Minibinder design against an AraC effector-binding domain-containing protein from Planctomycetia

Target sequence: MNIEIVEEPIRFQLHGIEGVVENERYGEVGFRLMNEMWQVVKGAGIPTTGINHWVYLLGGRMFVGVELRSPQSLPTPDPIEPLEFELERYMKHVHVGPYQALPQKWAELKAELAGRSEVIGSPSLEVYGHHCAEPSKLETTILIGLRAKPA

Starting binder: MTVEEIEELLLANQDPEYAWSIFVAFLLSMRNKGEEDYTEEEKRLIKIMEKIFKELYEKGLFN

In silico complex, binder last:
């Protein structure tokens, strides 16, 4: 397993849409949120980096967002809202392959973290890489927030 | 949004960034599903998206 524990903080400044997930239907909710977000973003002509983020929050919530190319000086139309957060300590893993392998990959990563006595915190997220026609070459960066480990 | 609505939006727009993001969202929605469980509408959309991306790629519309 190729994982990295990073203790150098990373900050995210996203714009997107939050939703409530019932019965662990993250894929279904994420799909609806991402479609809605992109319709609004493109309809309003908002420049973005095109880098999609699915952020998993406490309480069965998720946020689907993107980085904007312009600073926050641009007003965003409803329902687009900002989300800012920082991971002070996290696990990082770059998955290469089809998205259908992601559920098993998450299970493996969580088991590896438990085997290292790491405690999973919040949030965690998937950052989706460049467009690619070959599913075997798709890149997904998984970041899992971790609690501070006792010294 | 229905498969037909997604198809119309993507064909009319042909924006590479948007098209890619919609395809990604669609594939992610099916991450827990085996191919034997795909509906005929889902299979059709996959074929349409693959065709769109191949055409956009051949036109040099991706970085």

All structures and binding outcomes here come from computation, and none has been measured.

1. If tyrosine in place of Leu28 is engineered into the binder, the target is predicted to find it a far looser partner. Leu28, on the second helix, rests against the target's Trp54, Tyr99 and Tyr128. The candidate cannot be placed reliably, perhaps because another ring does not fit among these aromatics.

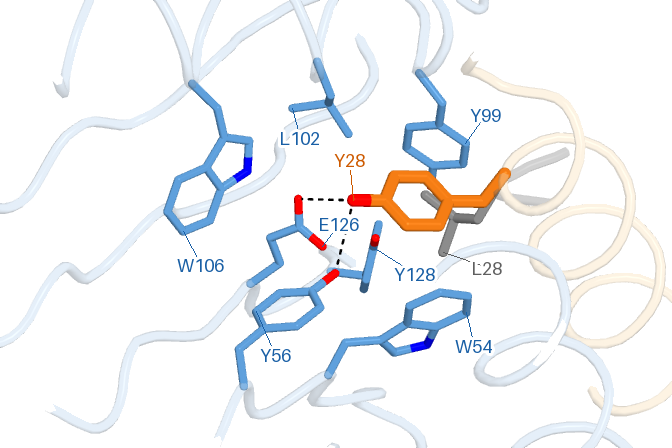
Tyrosine in place of Leu28 near the target's Trp54, Tyr99 and Tyr128, with the old side chain gray, the new one orange and target residues blue. Dashes in these pictures mark polar contacts in a single prediction; the text goes by what most predictions agree on, which may be fewer bonds.

2. With isoleucine in place of Val24 and leucine in place of Phe53, the binder grips the target far more tightly in the prediction. Ile24 keeps valine's contacts with the target's Met34 and Tyr99 and also reaches Tyr128. Position 53, on the third helix, has no consistent contact either way. Fuller packing at 24 is a plausible cause, though not isolated. This candidate becomes the current lead.

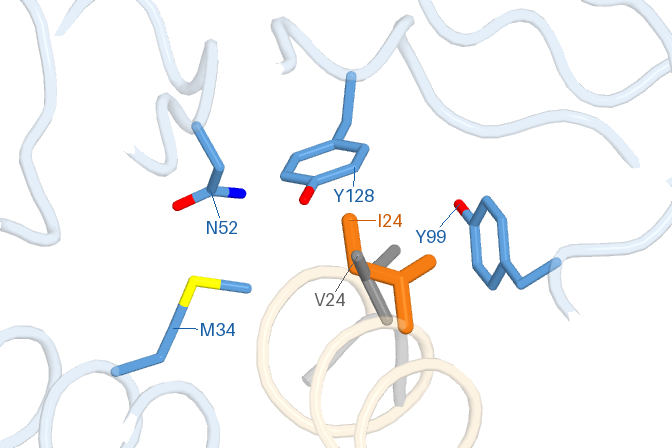
Isoleucine in place of Val24, with the target's Met34, Tyr99 and Tyr128.

3. Once aspartate in place of Ser21, phenylalanine in place of Ile24 and threonine in place of Ser29 are in the sequence, predicted affinity is far lower. In the current lead, Ser21 hydrogen-bonds to the target's Trp38 and Asn52, and Ser29 touches its Phe31. No dependable binding position emerges. A buried charge at 21 or crowding at 24 could be responsible.

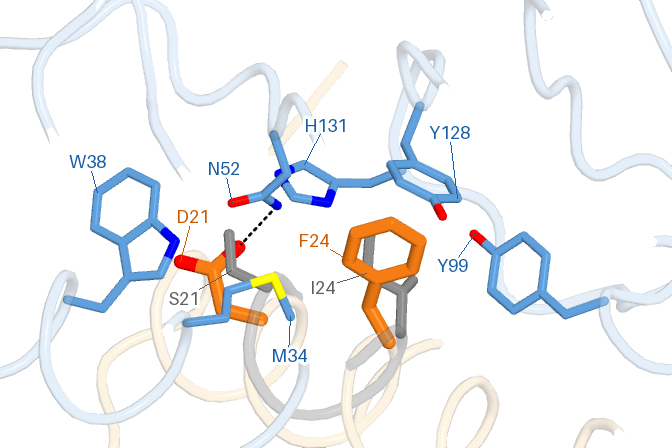
Aspartate in place of Ser21 and phenylalanine in place of Ile24, with the target's Met34, Trp38, Asn52 and Tyr99.

4. According to the prediction, glutamine in place of Leu28 makes the binder worse at holding the target. Glutamine keeps leucine's aromatic neighbours and adds a hydrogen bond to the target's Tyr128. That bond probably does not repay the cost of taking an amide out of water.

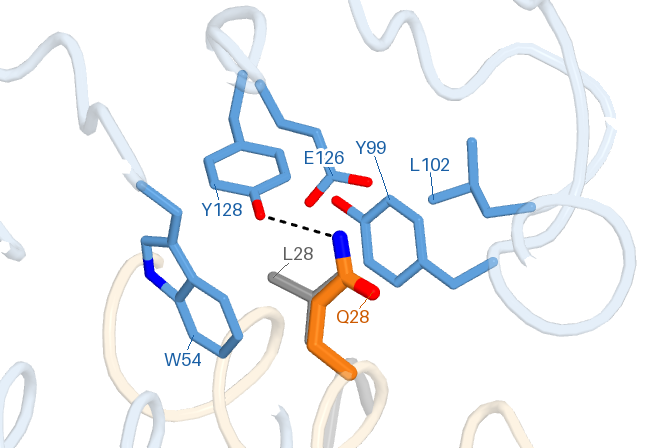
Glutamine in place of Leu28, with the target's Trp54, Tyr99 and Tyr128.

5. When introduced together, aspartate in place of Glu17 and alanine in place of Ser21 have little effect on predicted binding. The shorter acid loses a salt bridge to the target's Lys42 and hydrogen bonds to Thr48 and the Gly50 backbone. Alanine trades serine's hydrogen bonds for contact with the target's Met34, still touching Trp38. Either these polar bonds add little or the replacements offset each other. The current lead stays.

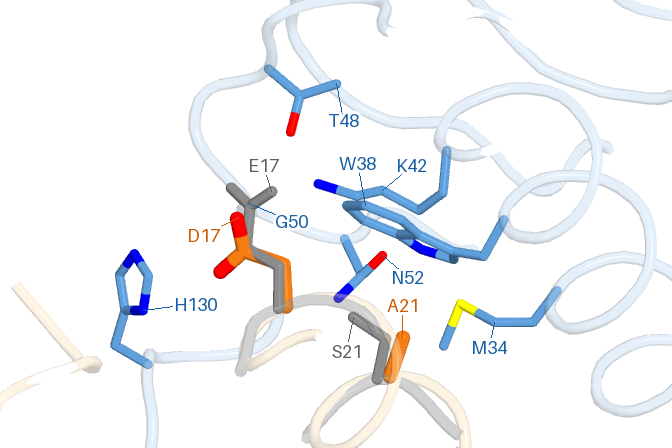
Aspartate in place of Glu17 and alanine in place of Ser21, with the target's Met34, Trp38, Lys42 and Thr48.

6. If valine in place of Ala25 is built in, the target is expected to find the binder a much looser partner. Alanine's methyl group lies against the target's Phe31 and Met34. With valine the modelled arrangement is uncertain, suggesting there is no room for a larger side chain.

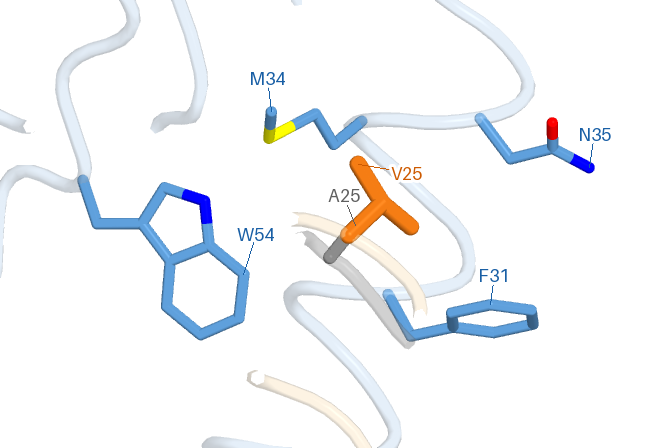
Valine in place of Ala25, with the target's Phe31 and Met34.

7. The form with lysine in place of Arg31 and arginine in place of Lys33 is predicted to grip about as tightly as the current lead, which stays. Both positions are in a loop. Lys31 loses the salt bridge to the target's Glu126 but keeps Pro103 and adds Tyr99, while either residue at 33 only grazes its Gln100. The bridge appears dispensable.

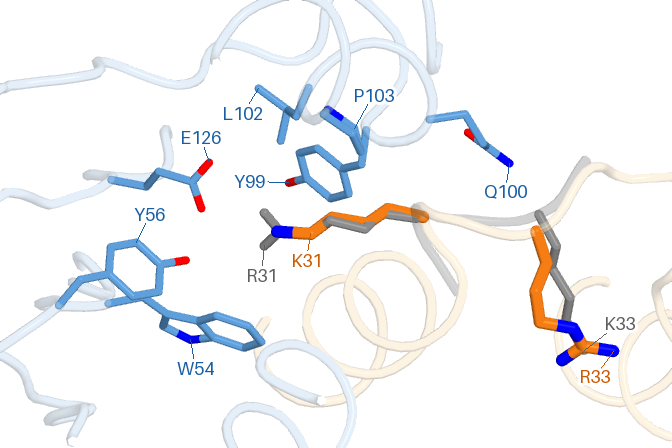
Lysine in place of Arg31 and arginine in place of Lys33, with the target's Gln100, Pro103 and Glu126.

8. Once the sequence has methionine in place of Asp15, isoleucine in place of Leu28 and glutamate in place of Tyr38, computed affinity is far lower. The replacements remove Asp15's salt bridge to the target's Lys42 and the tyrosine that hydrogen-bonds to its Gln100, and move the branch at 28 closer to the backbone. The candidate has no trustworthy placement, and no single replacement can be blamed.

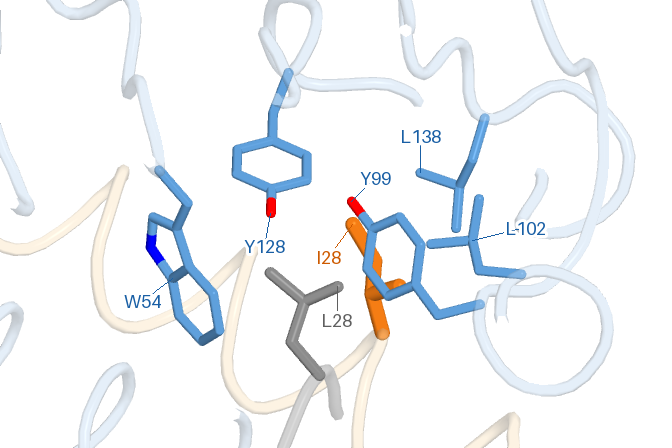
Isoleucine in place of Leu28, laid onto the earlier design's pose, with the target's Trp54, Tyr99 and Tyr128.

9. According to the prediction, tyrosine in place of Met1, asparagine in place of Trp20 and glutamine in place of Ile22 make the binder far worse at holding the target. Trp20 covers the target's loop residues His130, His131, Cys132 and Leu138, whereas asparagine offers only a hydrogen bond to the His131 backbone. Tyr1 and Gln22 add hydrogen bonds to the target's Gln39 and Asn35, respectively. These may be poor compensation for the lost ring.

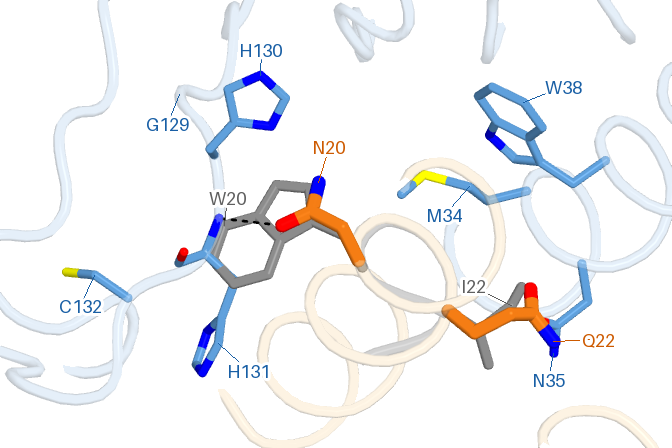
Asparagine in place of Trp20 and glutamine in place of Ile22, with the target's Asn35, His130, His131 and Cys132.

10. When introduced together, isoleucine in place of Ser21 and tryptophan in place of Ala25 severely impair predicted binding. The small originals sit one helical turn apart, facing the target's Trp38, Met34 and Phe31. The candidate finds no reliable fit, probably because the added bulk holds the helix away.

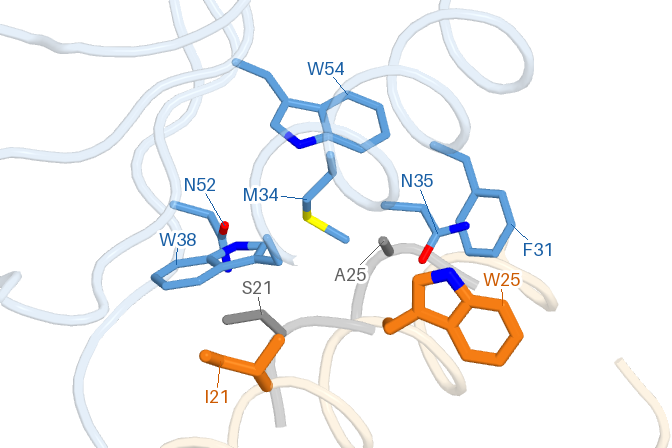
Isoleucine in place of Ser21 and tryptophan in place of Ala25, with the target's Phe31, Met34 and Trp38.

11. If lysine in place of Glu8, alanine in place of Ser21 and methionine in place of Leu28 are engineered in, the target is predicted to find the binder a tighter partner. Position 8, on the first helix, makes no lasting contact, and Ala21 again meets the target's Met34 and Trp38. Met28 keeps leucine's aromatic neighbours and reaches the target's Leu102. Its flexible, nonpolar chain may suit this pocket, though its share of the gain is unknown. All three enter the current lead.

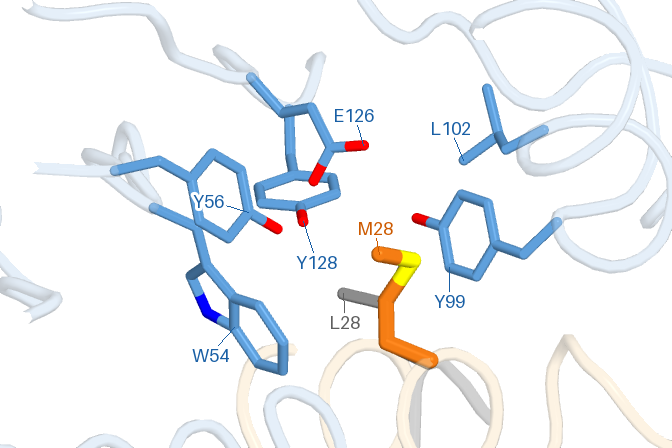
Methionine in place of Leu28, with the target's Trp54, Tyr99, Leu102 and Tyr128.

12. The form with asparagine in place of Phe23, methionine in place of Leu27 and glutamate in place of Arg31 is modelled as gripping about equally tightly. Asn23 gives up faint contacts with the target's Cys132, Ala133 and Leu138, and Met27 keeps its Tyr99. Glu31 retains the target's Pro103 but loses Tyr99, and the tolerated reversal suggests that charge matters little here. The current lead stays.

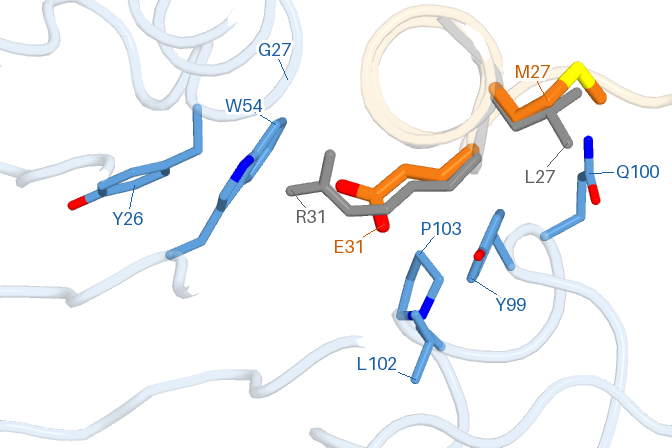
Methionine in place of Leu27 and glutamate in place of Arg31, with the target's Tyr99 and Pro103.

13. Once aspartate in place of Trp20 is in the sequence, affinity is expected to be lower. Aspartate hydrogen-bonds to the target's His130 and His131 backbone but no longer reaches Cys132 or Leu138. The binder's Tyr57 and Phe62 also lose the target's His131. This lone replacement suggests that the loop is better held by a broad ring than by small polar groups.

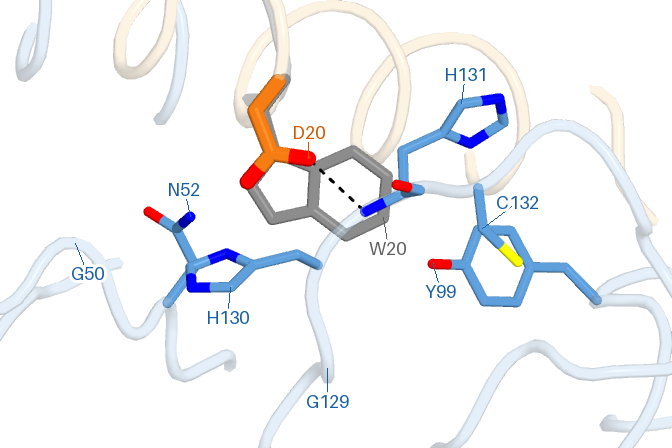
Aspartate in place of Trp20, with the target's His130, His131 and Cys132.

14. According to the prediction, leucine in place of Ala25 makes the binder much worse at holding the target. Leucine adds the target's Asn35 to alanine's contacts, but the binder's Ile6 loses the target's Phe31, and Glu17 switches its salt bridge from Lys42 to Arg69. The extra bulk seems to displace the binder.

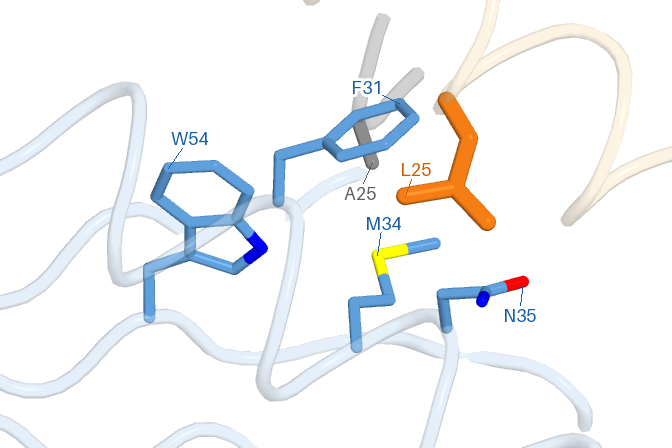
Leucine in place of Ala25, with the target's Phe31, Met34 and Asn35.

15. When introduced together, isoleucine in place of Ala21 and tyrosine in place of Glu35 greatly impair computed binding. Ala21 nestles against the target's Met34 and Trp38, while the loop residue Glu35 merely brushes its Gln100. The binding position becomes uncertain. Crowding at 21 is the likelier explanation, although isoleucine is not tried there alone.

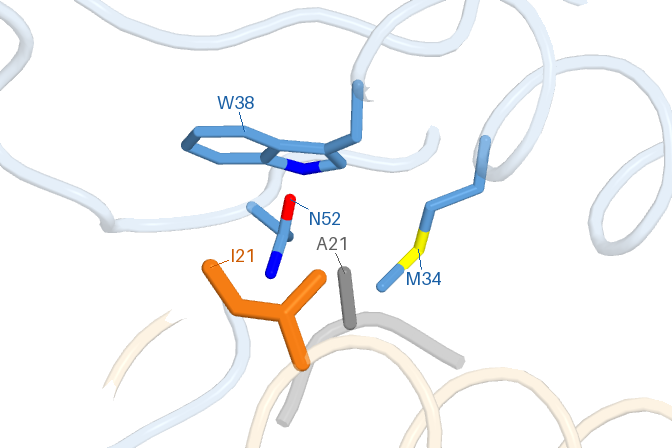
Isoleucine in place of Ala21, with the target's Met34, Trp38 and Asn52.

16. If methionine in place of Phe23 is built in, the target is predicted to find the binder a looser partner. Phenylalanine's faint contacts with the target's loop vanish, and the binder's Trp20 loses the target's Cys132. The contacts do not really explain the drop, since the candidate with Asn23 also lacks those faint contacts and holds level.

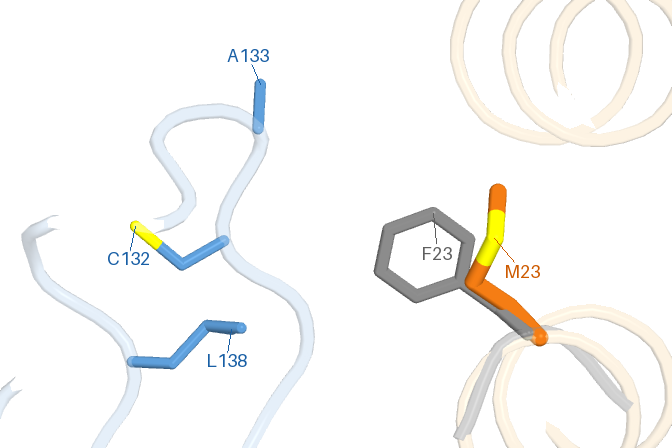
Methionine in place of Phe23, with the target's Cys132, Ala133 and Leu138.

17. The form with isoleucine in place of Leu27 is predicted to grip the target more tightly. Isoleucine keeps the target's Tyr99 and adds Gln100. The binder's Trp20 and Phe23 also come to touch that tyrosine, although Trp20 loses the target's Cys132 and its hydrogen bond to the Gly129 backbone. The different branching may seat the helix better around Tyr99. This candidate becomes the current lead.

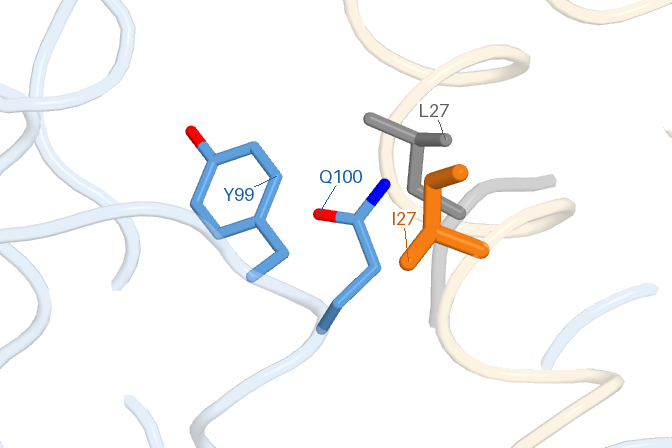
Isoleucine in place of Leu27, with the target's Tyr99 and Gln100.

The best design overall carries Lys8, Ala21, Ile24, Ile27, Met28 and Leu53. It is predicted to bind far better than the starting binder, with a confidently modelled interface.

Final binder: MTVEEIEKLLLANQDPEYAWAIFIAFIMSMRNKGEEDYTEEEKRLIKIMEKILKELYEKGLFN

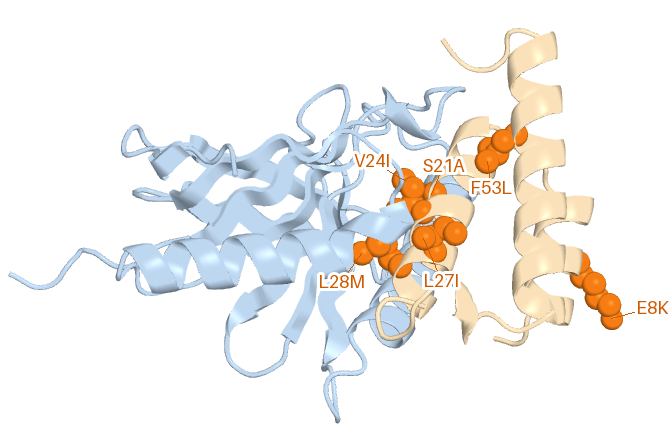
The final complex, with the target pale blue, the binder pale orange and side chains that differ from the start as orange spheres.

The predictions favor a closely fitting, largely nonpolar face on the binder's second helix. Position 20 does best with tryptophan against the target's His130, His131 and Leu138. Positions 21 and 25 call for small side chains against the target's Phe31, Met34 and Trp38, with alanine or serine at 21 and alanine at 25. The best design has isoleucine at 24 and 27 around the target's Tyr99, and methionine at 28 against its Trp54 and Leu102. Charge at binder position 31 appears flexible, and an acid at 17 need not form a salt bridge.

The predictions argue against bulk at 25 and probably 21, tyrosine or glutamine at 28, methionine at 23 and small polar residues at 20. Added hydrogen bonds appear to be a poor trade for well-fitted nonpolar contact with this target.